Student: Which surface of the target does this nanobody cover?

Tutor: The target is ribonuclease VapC from Thermodesulfobacteriota. The site combines its N-terminus, a helix bearing leucines and aspartates, and loops toward its C-terminus. All structures and binding effects here are predictions, so they may be mistaken.

Student: The target sequence is: MNVLIDTSAWIDFFRNTDGAAGDLVADLIRLDRAYLTGPVMAELLHGVRSKREATQLHSVFATIPVLEISQKDWIATGNTLHTLRKKGLTIPLTDVLIASVAIANNMPILTLDKHFRHLSAECIQIP

The starting nanobody is: QVQLVESGGGLVQAGDSLRLSCAASGRTNSLLVMAWFRQAPGKEREFVAAINLIDEKTYYADSVRGRFTISKDNAKNTVNLRMNSLKSEDTAIYYCAATNRYFSTKSKLRINFQYWGQGTQVTVSS

The predicted pose of the binder on its target:
């Protein structure tokens, strides 16, 4: 099972030694089943708190495969945002884009962000 | 959004072997654990075996350890239970179960299974 890992789960991995999401991230990396997207990479770099954390992050980026974002993914994102707006839901573009990429690649998402409950991508549940 | 269908149950004699299969369909990409439970008449449902779908580690109830083997067939999206050296005490309805909930191996596992099959009868005559 290949898994697209969202920013919130990566943060749990880097910053929370007893975090359930972070523990699963570690297992997925060890088994070569962890995947990144560009928006997640950008969000992680933006939120870096120290030089040590930046070094760890670049090590992860060097070894973890990155899913490309296609024109189809962008169109799907725009259509989903339009549908959500009609339902009165405000979901960040980046979350909708991540979900669109996951669906296109037939991957579940690992995330702690509740916004994904409103999206059609399959999610791994963290108790 | 996940359907589980068991097959392979039947009537066998003590000492025989039997193979159960569970086919999963629907939104299966987030499933983390599949398991077998059983329920004899008048008794509570009990755990039999489980497999972690990420690392393929297996877990067994003490009553079946060494006799039963759980395995995954990736090509068919199925989980199998091979039951050897069957005893009359193994007579039960066998249920397939699945969950998308993660529990760390570092903590005592309490796995709440969200998806259940209809069950298949296994009867072991002496």
């Amino acid at each position: 099972m290949n898994v697209l890992i969202d920013t919130s789960a990566w943060i749990d991995f880097f910053r929370n030694t007893d975090g359930a999401a972070g523990d699963l991230v570690a297992d997925l990396i060890r088994l070569d089943r962890a995947y990144l997207t560009g928006p997640v990479m950008a969000e992680l770099l933006h939120g870096v708190r120290s030089k040590r954390e930046a070094t760890q992050l670049h090590s992860v980026f060097a070894t973890i495969p990155v899913l490309e974002i296609s024109q189809k993914d962008w169109i799907a994102t725009g259509n989903t945002l339009h549908t959500l707006r009609k339902k009165g839901l405000t979901i960040p573009l980046t979350d909708v884009l991540i979900a669109s990429v996951a669906i296109a690649n037939n991957m579940p998402i690992l995330t702690l962000d509740k916004h994904f409950r409103h999206l059609s991508a399959e999610c791994i549940q963290i108790p | 959004q996940v359907q589980l269908v068991e097959s392979g149950g039947g009537l066998v004699q003590a000492g025989d072997s039997l193979r159960l299969s569970c086919a999963a369909s629907g939104r299966t990409n987030s499933l983390l654990v599949m398991a077998w439970f059983r329920q004899a008449p008048g008794k509570e449902r009990e755990f039999v075996a489980a497999i972690n779908l990420i690392d393929e580690k297996t877990y067994y109830a003490d009553s079946v350890r060494g006799r039963f083997t759980i395995s995954k067939d990736n090509a068919k999206n199925t989980v199998n239970l091979r039951m050897n050296s069957l005893k009359s005490e193994d007579t039960a309805i066998y249920y397939c179960a699945a969950t998308n909930r993660y529990f760390s191996t570092k903590s005592k596992l309490r796995i709440n299974f969200q998806y259940w099959g209809q069950g298949t009868q296994v009867t072991v005559s002496s």

Numbering runs sequentially along each chain, and the parent is the best design so far. What do the binder's CDR1 mutations Arg27Lys, Ser30Gly and Leu32Phe do?

Tutor: The starting design has no reliable pose, so its contacts are unknown. The variant ranks lower and is dropped. It cannot be placed confidently either, leaving the decline unexplained.

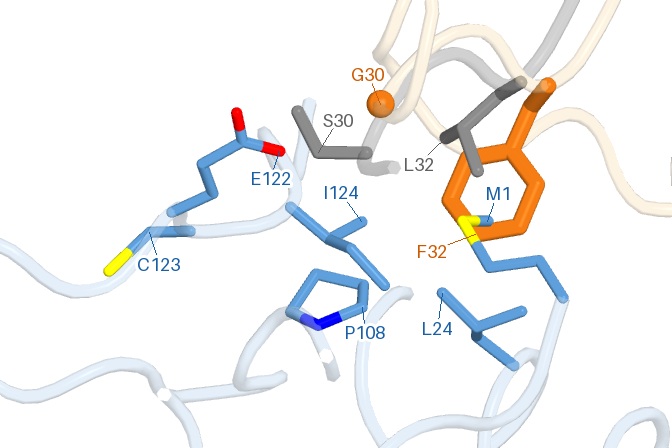
Leu32Phe and Ser30Gly, old side chains gray and new ones orange, with target residues including Met1, Glu122 and Ile124 in blue. Here and below, any dashes link polar atoms that lie close in one sampled model; the discussion ignores those that don't recur across predictions.

Student: What about Asn29Leu in CDR1 and Ile54Leu in CDR2, again with no known contacts?

Tutor: They are expected to enhance affinity greatly, and this becomes the parent. Leu29 nestles against target Asn106 and Glu122, its backbone hydrogen bonding to the latter, while Leu54 meets target Leu28 and Leu31. Burying nonpolar surface probably helps, though neither mutation can be credited alone.

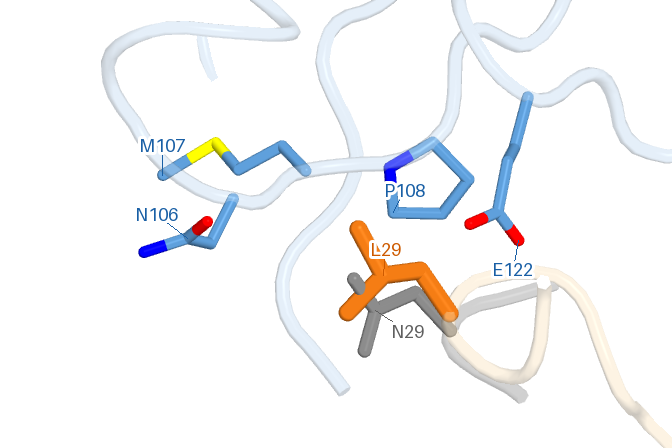
Asn29Leu with target Asn106, Met107, Pro108 and Glu122.

Student: What do Arg27Val and, in CDR3, Tyr102Ile replace?

Tutor: Arg27 hydrogen bonds to the target backbone at Ser120 and Ala121 and leans on Glu122. Tyr102 rests on target Leu24 and Ile126 and pairs backbones with Gln125. The variant scores far below the parent, with no dependable pose. Shorter, branched side chains may not reach those partners.

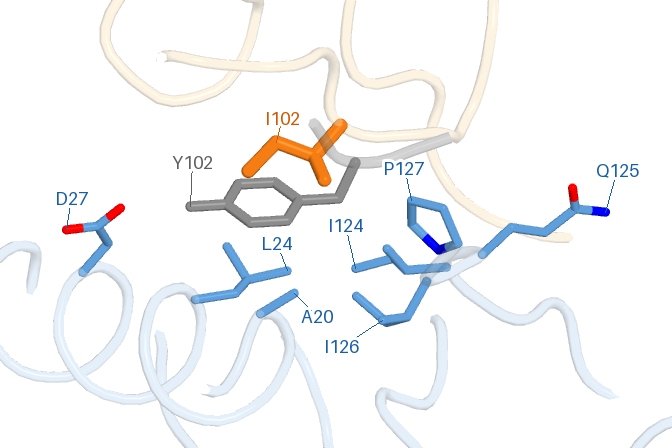
Tyr102Ile overlaid on the parent's pose, with target Leu24, Gln125 and Ile126.

Student: And Asn100Tyr, Tyr102Trp and Ser104Lys, all in CDR3?

Tutor: Asn100 hydrogen bonds to the target backbone at Cys123 and Gln125, Tyr102 sits as before, and Ser104 grazes target Asp23. The modelled interface deteriorates sharply, and the parent stays. The pose becomes uncertain, perhaps because bulkier rings crowd the paired backbones.

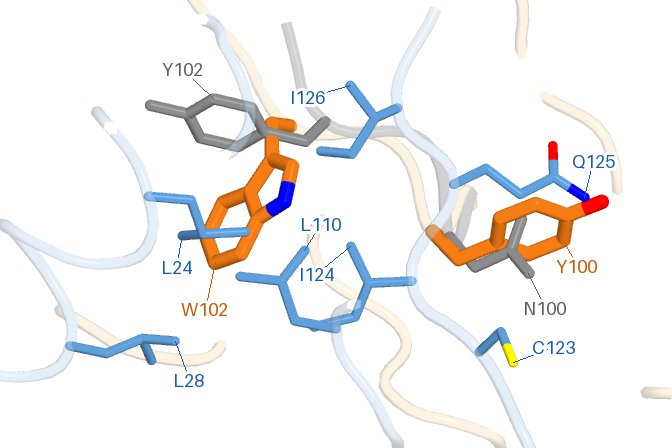
Tyr102Trp and Asn100Tyr on the parent's pose, with target Leu24, Cys123 and Gln125.

Student: How does Ser104Lys fare with Phe103Glu and Gln114Asn?

Tutor: In CDR3, Ser104, Phe103 and Gln114 only brush target Asp23, Pro127 and Gln125, respectively. This variant ranks higher, and all three mutations carry forward. Lys104 forms a salt bridge with target Asp23 and a hydrogen bond to the Asp18 backbone, while Tyr102 gains target Ala20. Glu103 and Asn114 make no lasting contact, so charge pairing is a plausible, though unisolated, cause.

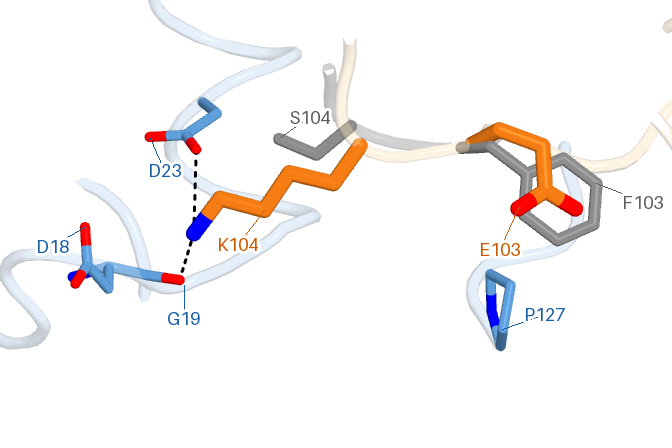
Ser104Lys and Phe103Glu with target Asp18, Asp23 and Pro127.

Student: What happens with Leu32Val and Leu53Gly?

Tutor: Leu32 lies against target Met1 and Ile124, while Leu53 in CDR2 has no regular partner. The ranking is essentially unchanged, so the parent stays. Val32 keeps those contacts, and Gly53 pairs backbones with target Met1. Gains elsewhere, such as Ser30 bonding to target Glu122, may offset losses, such as Leu29 leaving target Pro108.

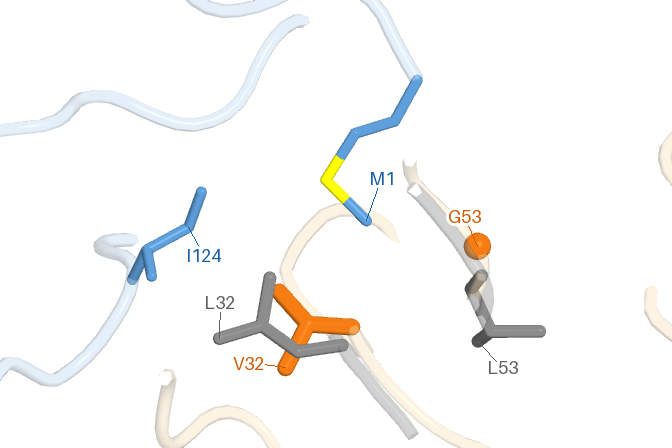
Leu32Val and Leu53Gly with target Met1 and Ile124.

Student: What about Arg27Lys, Thr28Ile and Leu31Lys in CDR1?

Tutor: Arg27 holds the target backbone, Thr28's backbone bonds to target Glu122, and Leu31 skims target Met1. The set is predicted to destabilize the complex severely and is discarded. No clear pose emerges. Lysine keeps arginine's charge but may not reproduce its spread of hydrogen bonds, although the other mutations could be responsible.

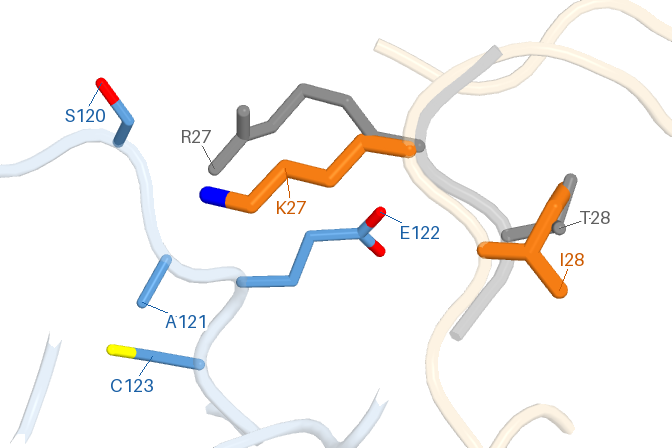
Arg27Lys and Thr28Ile on the parent's pose, with target Ser120, Ala121 and Glu122.

Student: The next round combines Leu29Lys, Leu32Val and Asn100Lys. How does it go?

Tutor: Leu29 touches target Asn106, Pro108 and Glu122, Leu32 sits as before, and Asn100 lies along target Gln125. The variant ranks far lower, without a trustworthy pose. Val32 was tolerated earlier, so suspicion falls on the lysines, whose charges are costly to bury.

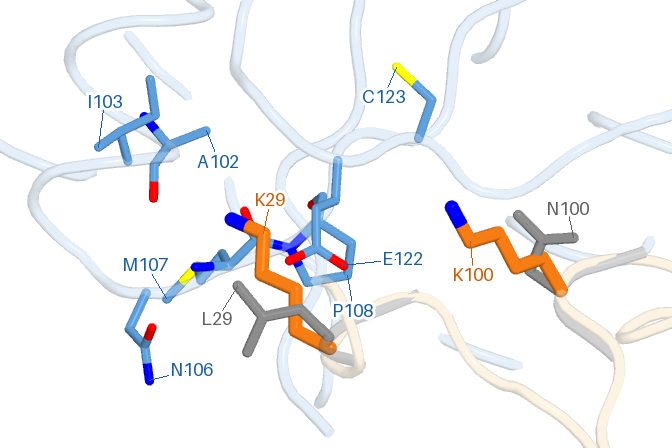
Leu29Lys and Asn100Lys on the parent's pose, with target Asn106, Pro108 and Glu122.

Student: And Thr28Ser, Leu29Ala and Tyr102Met?

Tutor: Thr28 and Leu29 both engage target Glu122, and Tyr102 covers target Ala20, Leu24 and Ile126. These mutations are expected to reduce affinity greatly and are not kept. The binder cannot be placed reliably, possibly because alanine offers little packing surface and methionine lacks a flat ring.

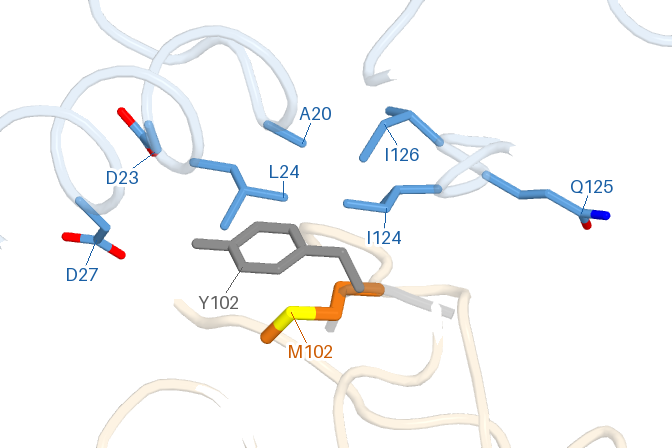
Tyr102Met with target Ala20, Leu24 and Ile126.

Student: What does Leu32Val do alongside Asn52Ser and Ile111Glu?

Tutor: Leu32 contacts target Met1 and Ile124, while Asn52 in CDR2 and Ile111 in CDR3 have no consistent partners. The variant scores above the parent and replaces it. Val32 retains the packing, and Ser52 and Glu111 remain unengaged. Ser30 gains a hydrogen bond to target Glu122 and packing against Glu122 and Cys123, while Tyr102 loses target Ala20. CDR1 may settle closer, but the responsible mutation is unclear.

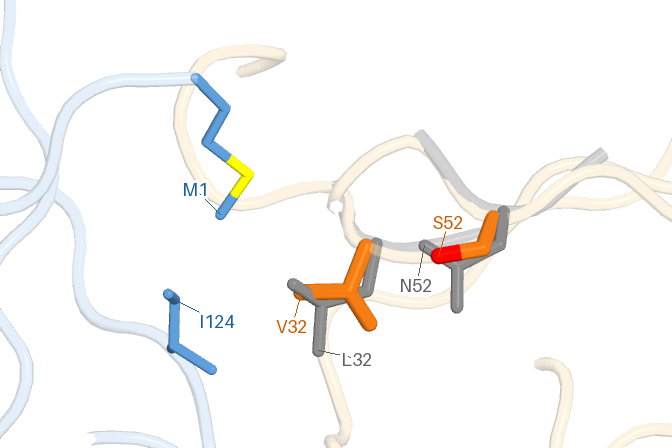
Leu32Val and Asn52Ser with target Met1 and Ile124.

Student: What about Glu56Gly in CDR2, with Ser107Tyr and Phe113Tyr in CDR3?

Tutor: None of the old residues touches the target steadily. The variant ranks about level, and the parent stays. The replacements find no partners either, and Lys104 trades target Asp18 and Asp23 for a salt bridge with Asp27, perhaps an even exchange.

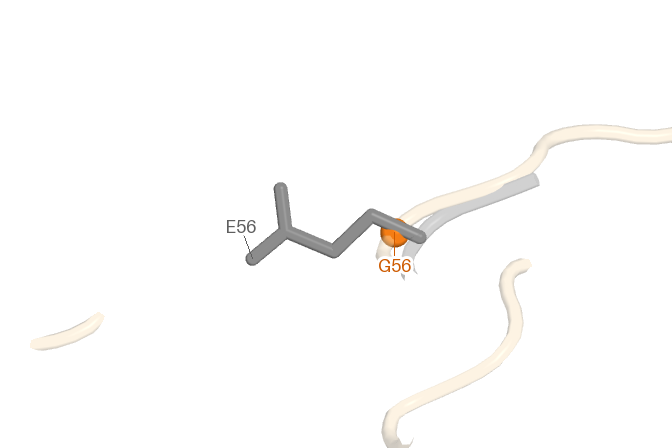
Glu56Gly, with no target residue close enough to draw.

Student: And Leu29His, Ser30Met and Tyr102Phe?

Tutor: Leu29 sits by target Asn106 and Pro108, and Ser30 fits against target Glu122, Cys123 and Ile124. Tyr102 now also hydrogen bonds to target Asp27. The modelled interface deteriorates badly, leaving no convincing pose, and the set is dropped. Histidine adds polarity, methionine replaces a small hydrogen bonding group, and phenylalanine lacks the hydroxyl. Any of these could matter.

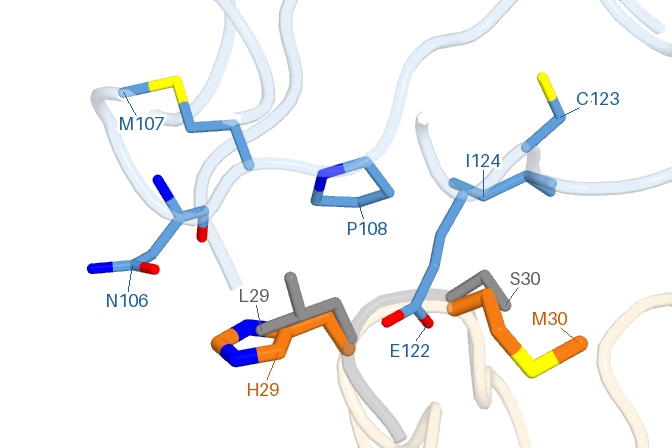
Ser30Met and Leu29His on the parent's pose, with target Pro108, Glu122 and Cys123.

Student: How about Leu53Gly with Thr105Asn?

Tutor: Leu53 now just reaches target Met1, and Thr105 in CDR3 has no persistent contact. The pair scores far below the parent, with an unresolved pose. The contacts don't explain this. Gly53 was tolerated in an earlier parent, so Asn105 or the changed background may be involved.

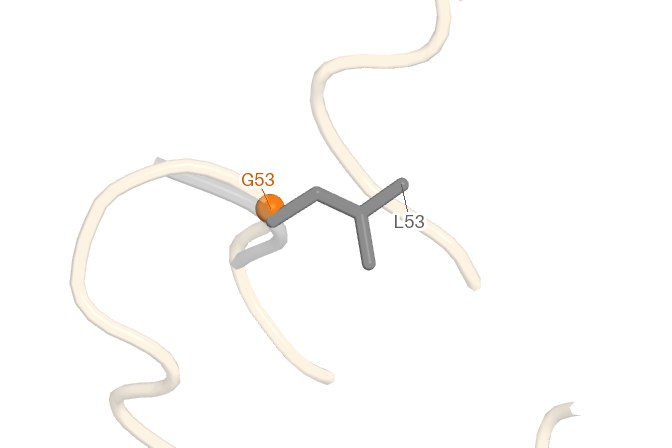
Leu53Gly on the parent's pose, with no target residue near enough to show.

Student: What follows from Glu56Gly with Arg110Pro in CDR3?

Tutor: Neither old residue holds the target. The pair is predicted to destabilize the complex and is set aside. The new residues are also unengaged, but Ser30 loses a hydrogen bond to target Glu122. Since Gly56 was tolerated before, proline may act indirectly by constraining CDR3.

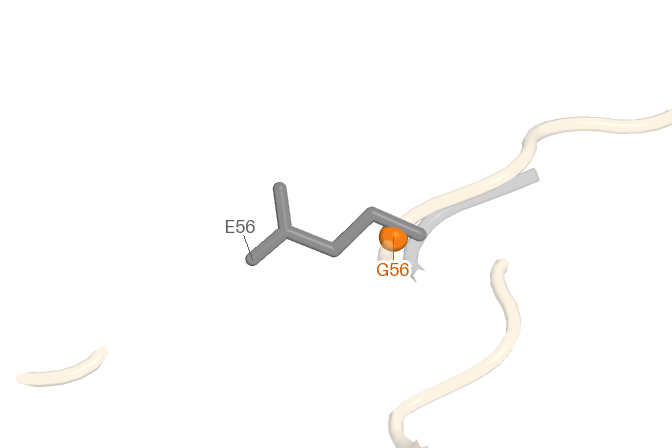
Glu56Gly, with no target residue within drawing range.

Student: And Asn100Ile with Tyr102Leu?

Tutor: Both old residues pair backbones with target Gln125, and Tyr102 also contacts target Leu24, Asp27 and Ile126. The variant ranks far lower, and the parent stands. No credible pose remains. Losing the ring or the small polar neighbour may unsettle the backbone pairing.

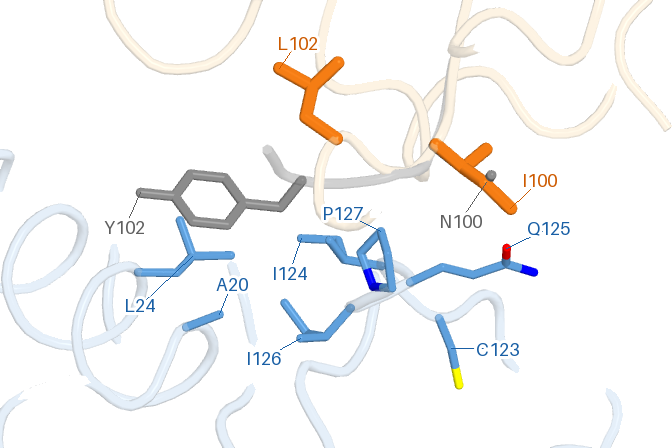
Tyr102Leu and Asn100Ile on the parent's pose, with target Leu24, Gln125 and Ile126.

Student: Which design is best overall?

Tutor: It carries Asn29Leu, Leu32Val, Asn52Ser, Ile54Leu, Phe103Glu, Ser104Lys, Ile111Glu and Gln114Asn. It ranks far above the start and has a confidently predicted interface.

Its sequence is: QVQLVESGGGLVQAGDSLRLSCAASGRTLSLVVMAWFRQAPGKEREFVAAISLLDEKTYYADSVRGRFTISKDNAKNTVNLRMNSLKSEDTAIYYCAATNRYEKTKSKLRENFNYWGQGTQVTVSS

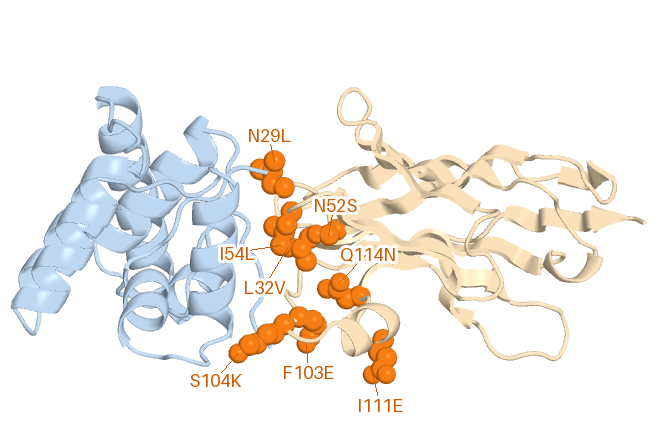
The final complex, target pale blue and binder pale orange, with side chains that differ from the start as orange spheres.

Student: So what does this target want from a binder?

Tutor: The predictions favor hydrogen bonds along its C-terminal stretch, flanked by nonpolar packing. In CDR1, that means long Arg27 reaching the target backbone, hydrophobic Leu29 beside target Pro108, small polar Ser30 at target Glu122, and aliphatic Val32 against target Met1 and Ile124. In CDR2, Leu54 ends up against target Met1 and Leu24. In CDR3, they favor compact Asn100 along target Gln125, Tyr102 with its ring on target Leu24 and Ile126 and its hydroxyl toward Asp27, and positive Lys104 near target Asp23.

They argue against replacing the binder's Arg27, Leu29, Ser30, Asn100 or Tyr102, and possibly against proline at position 110. Because the mutations always came in groups, each individual preference remains an inference.